# Reading the interface of a minibinder against a phage tail protein

The starting design is a three-helix minibinder of 67 residues that lays its first two helices against a phage tail E family protein from Burkholderiales. Every structure and binding effect described here is computed, not measured.

Target: MTDTADTTSATTETSTSTPPALPPHTVTLDTPIQRGSQTVTHVTLRRPLSGELRGLSLASLLQLDVAQLQMLLPRITAPLLTRAEIDQLDPADLVQLGVEVTGFFLTKADRLPLSPTA

Starting design: SEEEADRLMERFERIHERILELLREAGASPRKRRRILRRFREIFERNRPRFPRRRYRRFYRRHFRRQ

Modelled complex:
Amino acid sequence: MTDTADTTSATTETSTSTPPALPPHTVTLDTPIQRGSQTVTHVTLRRPLSGELRGLSLASLLQLDVAQLQMLLPRITAPLLTRAEIDQLDPADLVQLGVEVTGFFLTKADRLPLSPTA
Amino acid sequence: SEEEADRLMERFERIHERILELLREAGASPRKRRRILRRFREIFERNRPRFPRRRYRRFYRRHFRRQ
């Protein structure tokens, strides 16, 4: 018997689509926002200032409270999203944005006593 | 301080559970759930305390292997 081939099918193209580096805290929406002829696919969050948290609860934001996230996000998104656009987000995309929001506050107390900079 | 590390770990655990709850309620696809939990893991790892690896490993095994 011949030809139990050394079948070397080692050539596997792994499609690793890593986009170019986005600004910190940028979320790619799986359900982009339509603005007439324009489409918003990437949303960048900035760290909220204390005044922007007025009327909101840090504890609620850290628990991904949907209503509080929907109130905060129009204040800190780039491009700025309207409340209506945020209210129409796919809920999983809203959670994705909320995860970034938690990153702004998870180590607030710990940063002061634990380490100088991450 | 161990107390601050325990609070942070508990906070991460609660947020992780909350993320899973919300994603289930949203009917998120497995792909979306995996992406979102990977992002949370990155945030957690950047903010994890410098405490014994066994607490981190236990948390990681319990919550991040479900992606």
């Amino acid at each position: 018997m011949t030809d139990t081939a050394d079948t070397t099918s080692a050539t596997t193209e792994t499609s690793t689509s890593t986009p170019p580096a986005l600004p910190p805290h940028t979320v790619t929406l799986d359900t982009p926002i339509q603005r007439g002829s324009q489409t918003v696919t990437h949303v960048t969050l900035r760290r909220p200032l204390s005044g922007e948290l007025r009327g909101l609860s840090l504890a609620s934001l850290l628990q991904l409270d949907v209503a509080q996230l929907q109130m905060l996000l129009p204040r800190i998104t780039a491009p700025l999203l309207t409340r209506a656009e945020i209210d129409q987000l796919d809920p999983a995309d809203l959670v994705q944005l909320g995860v970034e929001v938690t990153g702004f506050f998870l180590t607030k107390a710990d940063r002061l006593p634990l380490s100088p900079t991450a | 301080s161990e107390e601050e590390a325990d609070r942070l770990m508990e906070r991460f655990e609660r947020i992780h559970e909350r993320i899973l709850e919300l994603l289930r309620e949203a009917g998120a696809s497995p792909r979306k759930r995996r992406r979102i939990l990977r992002r949370f893991r990155e945030i957690f790892e950047r903010n994890r305390p410098r405490f014994p690896r066994r607490r981190y490993r236990r948390f990681y095994r319990r919550h991040f292997r479900r992606q």

Binder helix 1 covers a hydrophobic strip formed by the target's Leu62, Leu64, Val95, Val99 and Leu106. Helix 2 runs alongside, adding salt bridges to the target's Asp30, Asp90 and Glu100. Each step mutates the parent, the best design so far. Residues belong to the binder unless marked as the target's.

## Step 1: I15L+L22K+F40L

Problem: On helix 1, Ile15 touches target Leu62 and Thr102, and Leu22 target Leu64 and Val95. Phe40 on helix 2 meets target Val99. What happens when all three change?

Solution: The variant comes out far behind in the prediction, with no reliable pose. A charged lysine on the hydrophobic strip is a likely cause, though either new leucine could contribute.

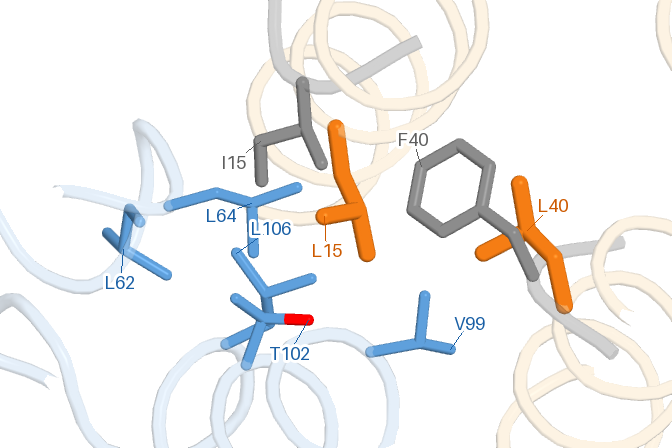
I15L and F40L near target Leu62, Leu64 and Val99, with old side chains gray, new ones orange and target residues blue. Here and below, any dashes link polar atoms that lie close in one sampled model; only those that persist from model to model count as bonds in the text.

## Step 2: F12L+L22A

Problem: Phe12 rests on target Leu106, and Leu22 on target Leu64 and Val95. How does helix 1 fare with smaller side chains?

Solution: The pair is predicted to be deleterious. Leu12 keeps its partner, but Ala22 reaches only target Val95, suggesting that thinner hydrophobic coverage is costly.

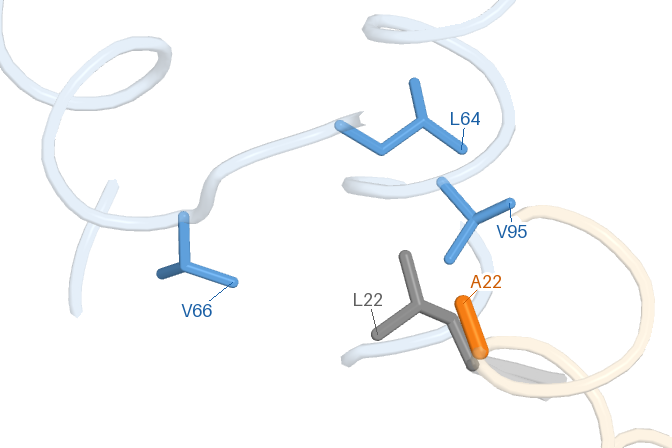
L22A beside target Leu64, Val66 and Val95.

## Step 3: L8F+F64L

Problem: Leu8 on helix 1 grazes target Leu106, while Phe64 on helix 3 has no lasting target contact. What does exchanging them do?

Solution: It comes out ahead in the prediction and gives a new parent. Phe8 lies against target Leu106 and Thr107, and Arg18 gains a hydrogen bond to the backbone of target Leu64. The larger ring plausibly helps, although its effect is not separated from F64L.

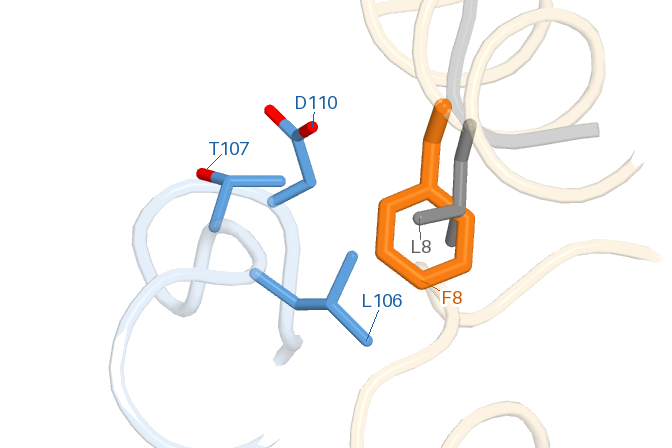
L8F with target Leu106, Thr107 and Asp110.

## Step 4: R11L+R35A+R57D

Problem: Arg11 on helix 1 leans on target Leu106. Arg35 on helix 2 forms a salt bridge with target Asp30 and a hydrogen bond with target Gln96. Arg57 on helix 3 has no steady partner. What follows from replacing these arginines?

Solution: The predicted effect is neutral, and the parent stays. Leu11 meets target Leu114, and Ala35 loses both interactions. Lys32 picks up target Asp93 and Gln96, perhaps compensating.

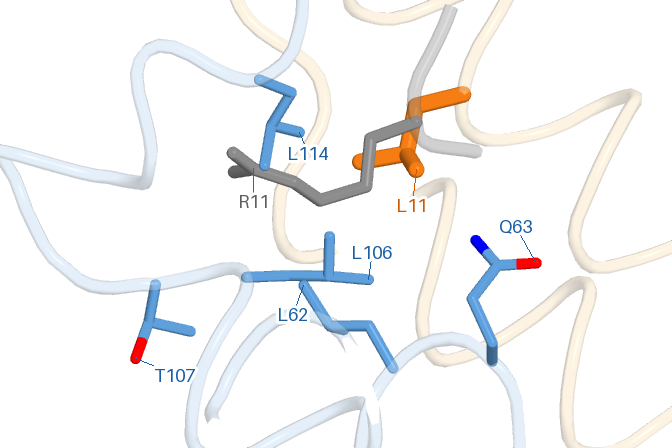
R11L near target Leu106 and Leu114.

## Step 5: R35E+I36V+P49H

Problem: Along helix 2, Arg35 engages target Asp30 and Gln96, Ile36 touches target Gln96, and Pro49 target Asp110. How does this set, including a charge reversal, compare?

Solution: Predicted to be beneficial, it becomes the parent. The pose shifts: Val36 keeps target Gln96, Glu35 only brushes it, and His49 has no steady contact. Phe12 now meets target Leu106, Ala26 meets target Ala92, and Lys32 hydrogen-bonds to the backbone of target Thr28, while some other packing is lost. The new seating may explain the gain, which no single mutation can claim.

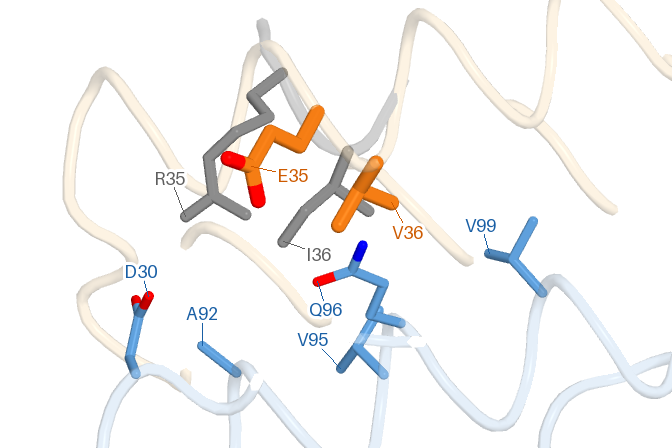
I36V and R35E with target Asp30 and Gln96.

## Step 6: R14S+F51M

Problem: Arg14 on helix 1 skims target Gln63, and loop residue Phe51 has no regular target partner. What do serine and methionine bring?

Solution: The variant moves ahead in the prediction and is carried forward. Ser14 hydrogen-bonds to target Gln63, while Met51 stays unengaged. A short polar side chain may suit this spot better than a long, flexible one.

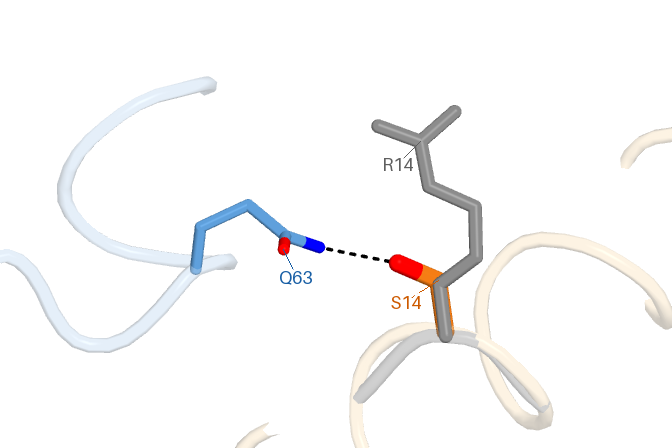
R14S beside target Gln63, with the old binder laid onto the new pose.

## Step 7: E4V+I19W+R50Y

Problem: On helix 1, Glu4 has no steady contact and Ile19 sits against target Leu64 and Val99. Arg50 on helix 2 hydrogen-bonds to the backbone of target Leu106. How are a valine and two aromatic residues received?

Solution: They are predicted to be strongly deleterious, and the binder cannot be placed confidently. Tryptophan may be too bulky here, and losing the arginine may add to the cost.

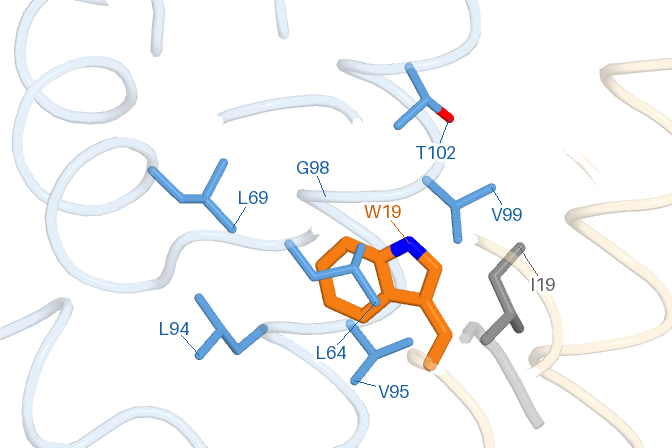
I19W among target Leu64, Val95 and Val99.

## Step 8: L22V+F40Q

Problem: Leu22 spans target Leu64 and Val95, while Phe40 now only grazes target Val99. What if the first shortens and the second turns polar?

Solution: The design falls far behind in the prediction. Val22 loses target Leu64, Gln40 remains marginal, and Arg18 and Arg50 lose their hydrogen bonds to target Leu64 and Leu106, respectively. Leucine's reach seems important, and Phe40 may support the binder's own fold.

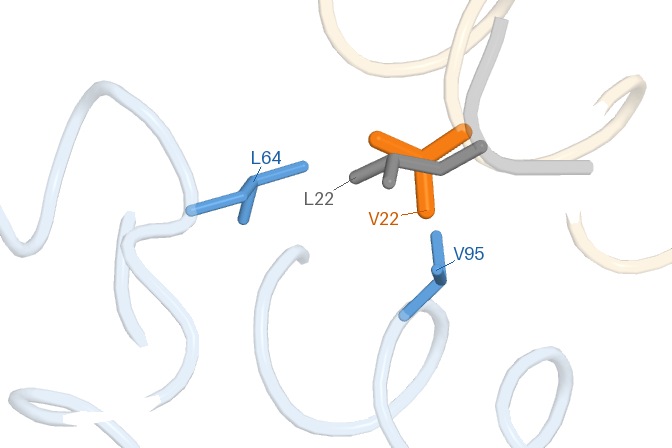
L22V with target Leu64 and Val95.

## Step 9: I15S+A28L

Problem: Ile15 contacts target Leu62 and Leu106, and loop residue Ala28 just reaches target Ala92. What comes of moving hydrophobic bulk from helix to loop?

Solution: The prediction is strongly deleterious, with no dependable pose. Serine probably cannot cover the target's leucines, though Leu28 might also disturb the loop.

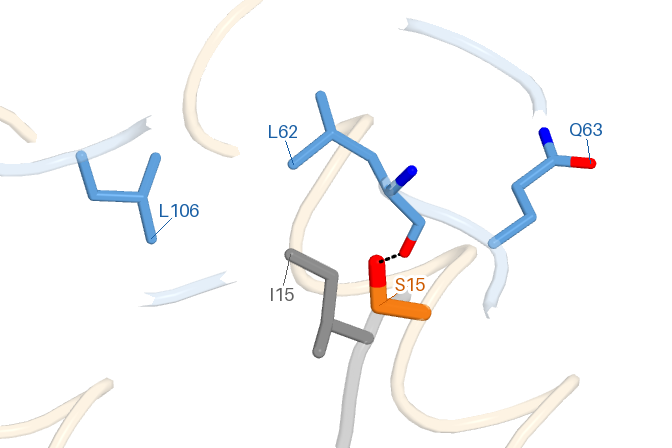
I15S near target Leu62, Gln63 and Leu106.

## Step 10: E4Q+R39F+R50P

Problem: Glu4 is unengaged. Arg39 on helix 2 lies across target Val99 and forms a salt bridge with target Glu100, while Arg50 holds the backbone of target Leu106. Where do these mutations leave the design?

Solution: Far behind in the prediction, without a trustworthy pose. Phenylalanine cannot form the salt bridge, and proline cannot donate the hydrogen bond, so either loss could be responsible.

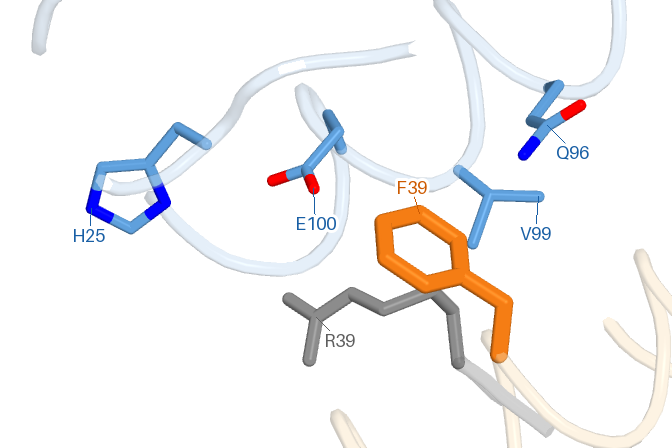
R39F with target Gln96, Val99 and Glu100.

## Step 11: R11I+A26G

Problem: On helix 1, Arg11 touches target Leu106, and Ala26 target Pro91 and Ala92. Do isoleucine and glycine change the picture?

Solution: The variant draws level in the prediction and is not kept. Both new residues make only faint contact. Ile15 trades target Leu106 for target Thr102 and Leu23 gains target Ala92, which may balance the losses.

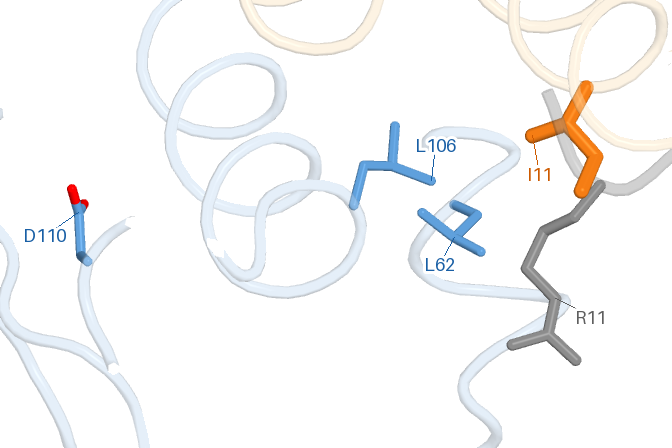
R11I near target Leu62, Leu106 and Asp110.

## Step 12: F8Y+F12V+L23E

Problem: In this parent Phe8 brushes target Leu106, Phe12 rests on it, and Leu23 meets target Val95. How does helix 1 take these replacements?

Solution: The set is predicted to be strongly deleterious, and no clear pose emerges. Glutamate against a nonpolar surface is a plausible cause, as is the smaller side chain at position 12.

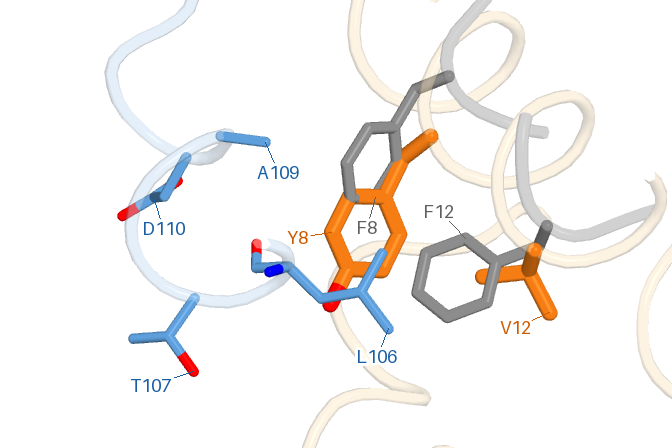
F8Y and F12V beside target Leu106 and Thr107.

## Step 13: R18E+N47D

Problem: Arg18 on helix 1 hydrogen-bonds to the backbone of target Gln63 and Leu64 and lies against the latter. Asn47 on helix 2 skims target Leu106 and Thr107. What do acidic residues do here?

Solution: They put the design far behind in the prediction. Asp47 contacts target Thr107, but Glu18 hardly reaches its neighbors. Glutamate cannot donate hydrogen bonds to backbone carbonyls, which likely explains much of the drop.

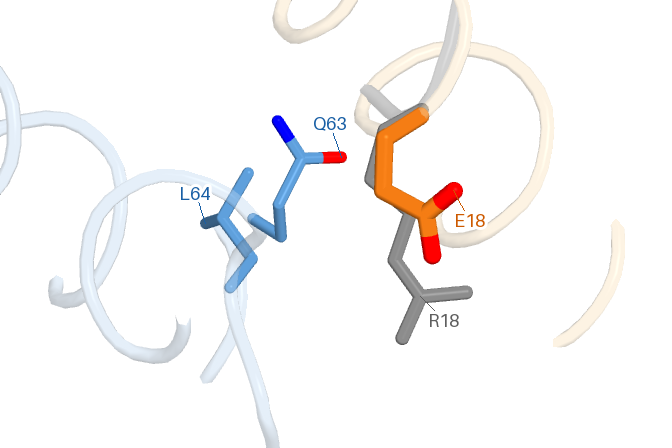
R18E with target Gln63 and Leu64.

## Step 14: R11L+E35V+Q67V

Problem: Arg11 leans on target Leu106, Glu35 grazes target Gln96, and terminal Gln67 has no steady contact. What if all become hydrophobic?

Solution: This combination is predicted to be beneficial and becomes the parent. Leu11 keeps target Leu106, and Phe8 and Ile43 join it there, while neither valine adds a contact. The tighter cluster may help, but R11L also appears in neutral step 4 and cannot take sole credit.

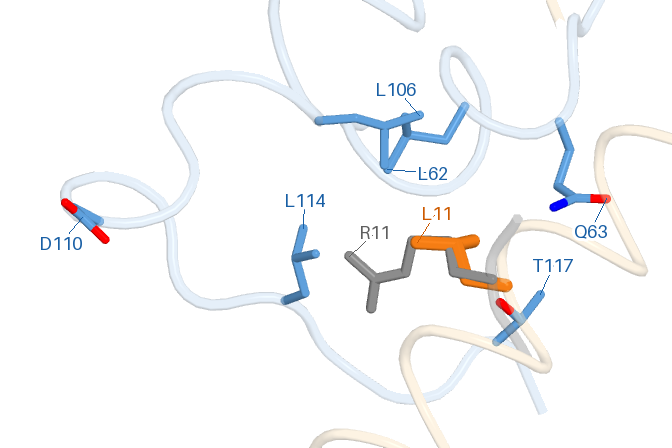
R11L among target Leu62, Leu106 and Leu114.

## Step 15: I19T+V35I

Problem: Ile19 sits against target Leu64 and Val99, and Val35 lightly touches target Gln96. What is the effect of shrinking one and enlarging the other?

Solution: The prediction is neutral, so the parent stands. Thr19 and Ile35 make only light contacts. Ile15 gains target Thr102 and Val36 gains target Val99, possibly making up the difference. Position 19 seems to tolerate a smaller residue better than a much larger one.

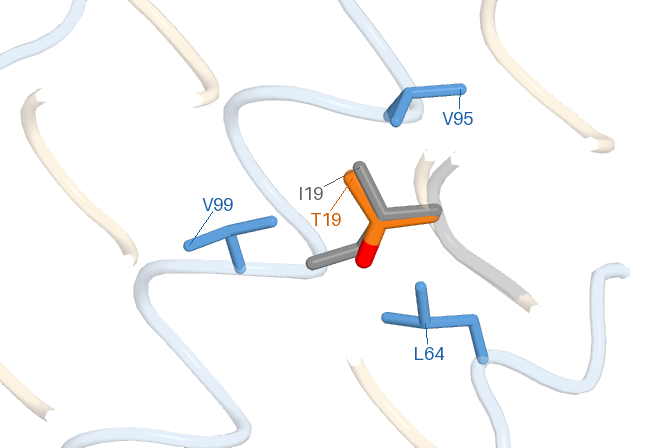
I19T with target Leu64, Val95 and Val99.

## Step 16: S29Q+R46L+N47I

Problem: Loop residue Ser29 grazes target Asp30. On helix 2, Arg46 brushes target Thr107, and Asn47 target Leu106 and Thr107. How does the design respond at these edges?

Solution: It lands far behind in the prediction, with no reliable placement. Such faint contacts do not explain so large a loss.

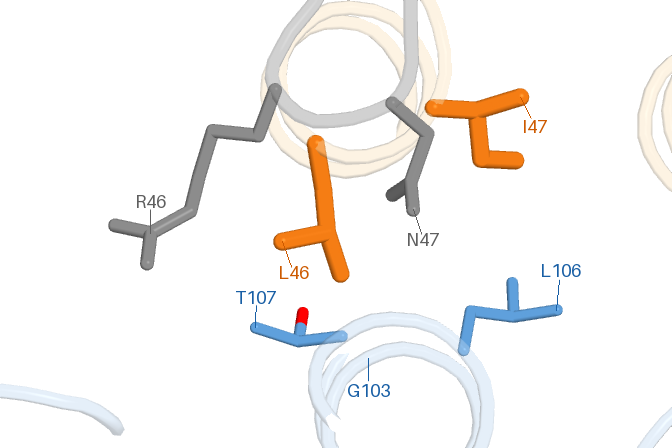
R46L and N47I near target Gly103, Leu106 and Thr107, with the variant laid onto the parent's pose.

## Step 17: R7Y+V35S

Problem: Arg7 on helix 1 has no lasting contact, and Val35 just reaches target Gln96. What do hydroxyl-bearing side chains do?

Solution: They are predicted to be neutral and are not adopted. Tyr7 meets target Pro116 and Ser35 hydrogen-bonds to target Gln96, but Phe8 loses its packing against target Leu106, perhaps cancelling the gains.

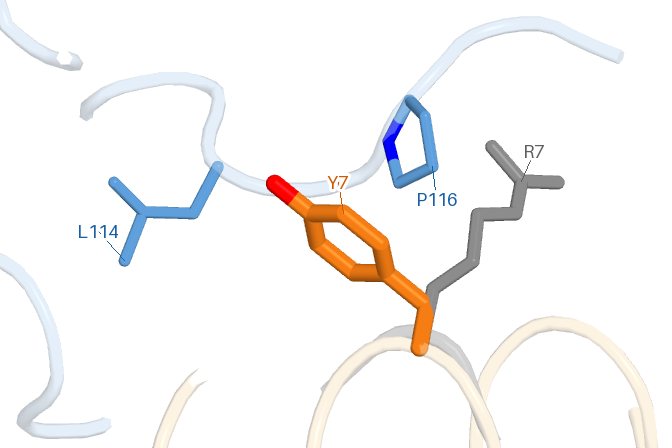
R7Y beside target Leu114 and Pro116.

## The final design

The best design is that of step 14, which comes out far ahead of the start in the prediction and has a confidently modelled interface. It carries L8F+R11L+R14S+R35V+I36V+P49H+F51M+F64L+Q67V.

Final design: SEEEADRFMELFESIHERILELLREAGASPRKRRVVLRRFREIFERNRHRMPRRRYRRFYRRHLRRV

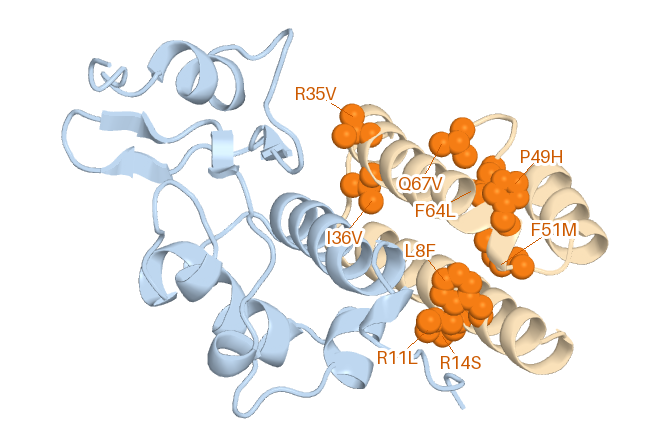
The final complex, with the target pale blue, the binder pale orange and side chains that differ from the start as orange spheres.

## What this target wants from a binder

The predictions favor a continuous hydrophobic face. Phe8, Leu11, Phe12, Ile15 and Ile43 surround target Leu106, while Ile19, Leu22 and Leu23 cover the target's Leu64, Val95 and Val99.

Around that face they favor hydrogen-bond donors and positive charges: Arg18 and Arg50 for the target's backbone, Ser14 for target Gln63, Lys32 for target Asp30 and Asp93, and Arg39 for target Glu100. Position 35 accepts varied chemistry.

Because the mutations come in groups, the warnings are inferences. The predictions disfavor shortening Phe12 or Leu22, charge at 22 or 23, serine at 15, tryptophan at 19, and replacing the arginines at 18, 39 or 50. They also favor keeping Phe40 and Asn47 despite their light contacts, since every variant that changes either falls far behind.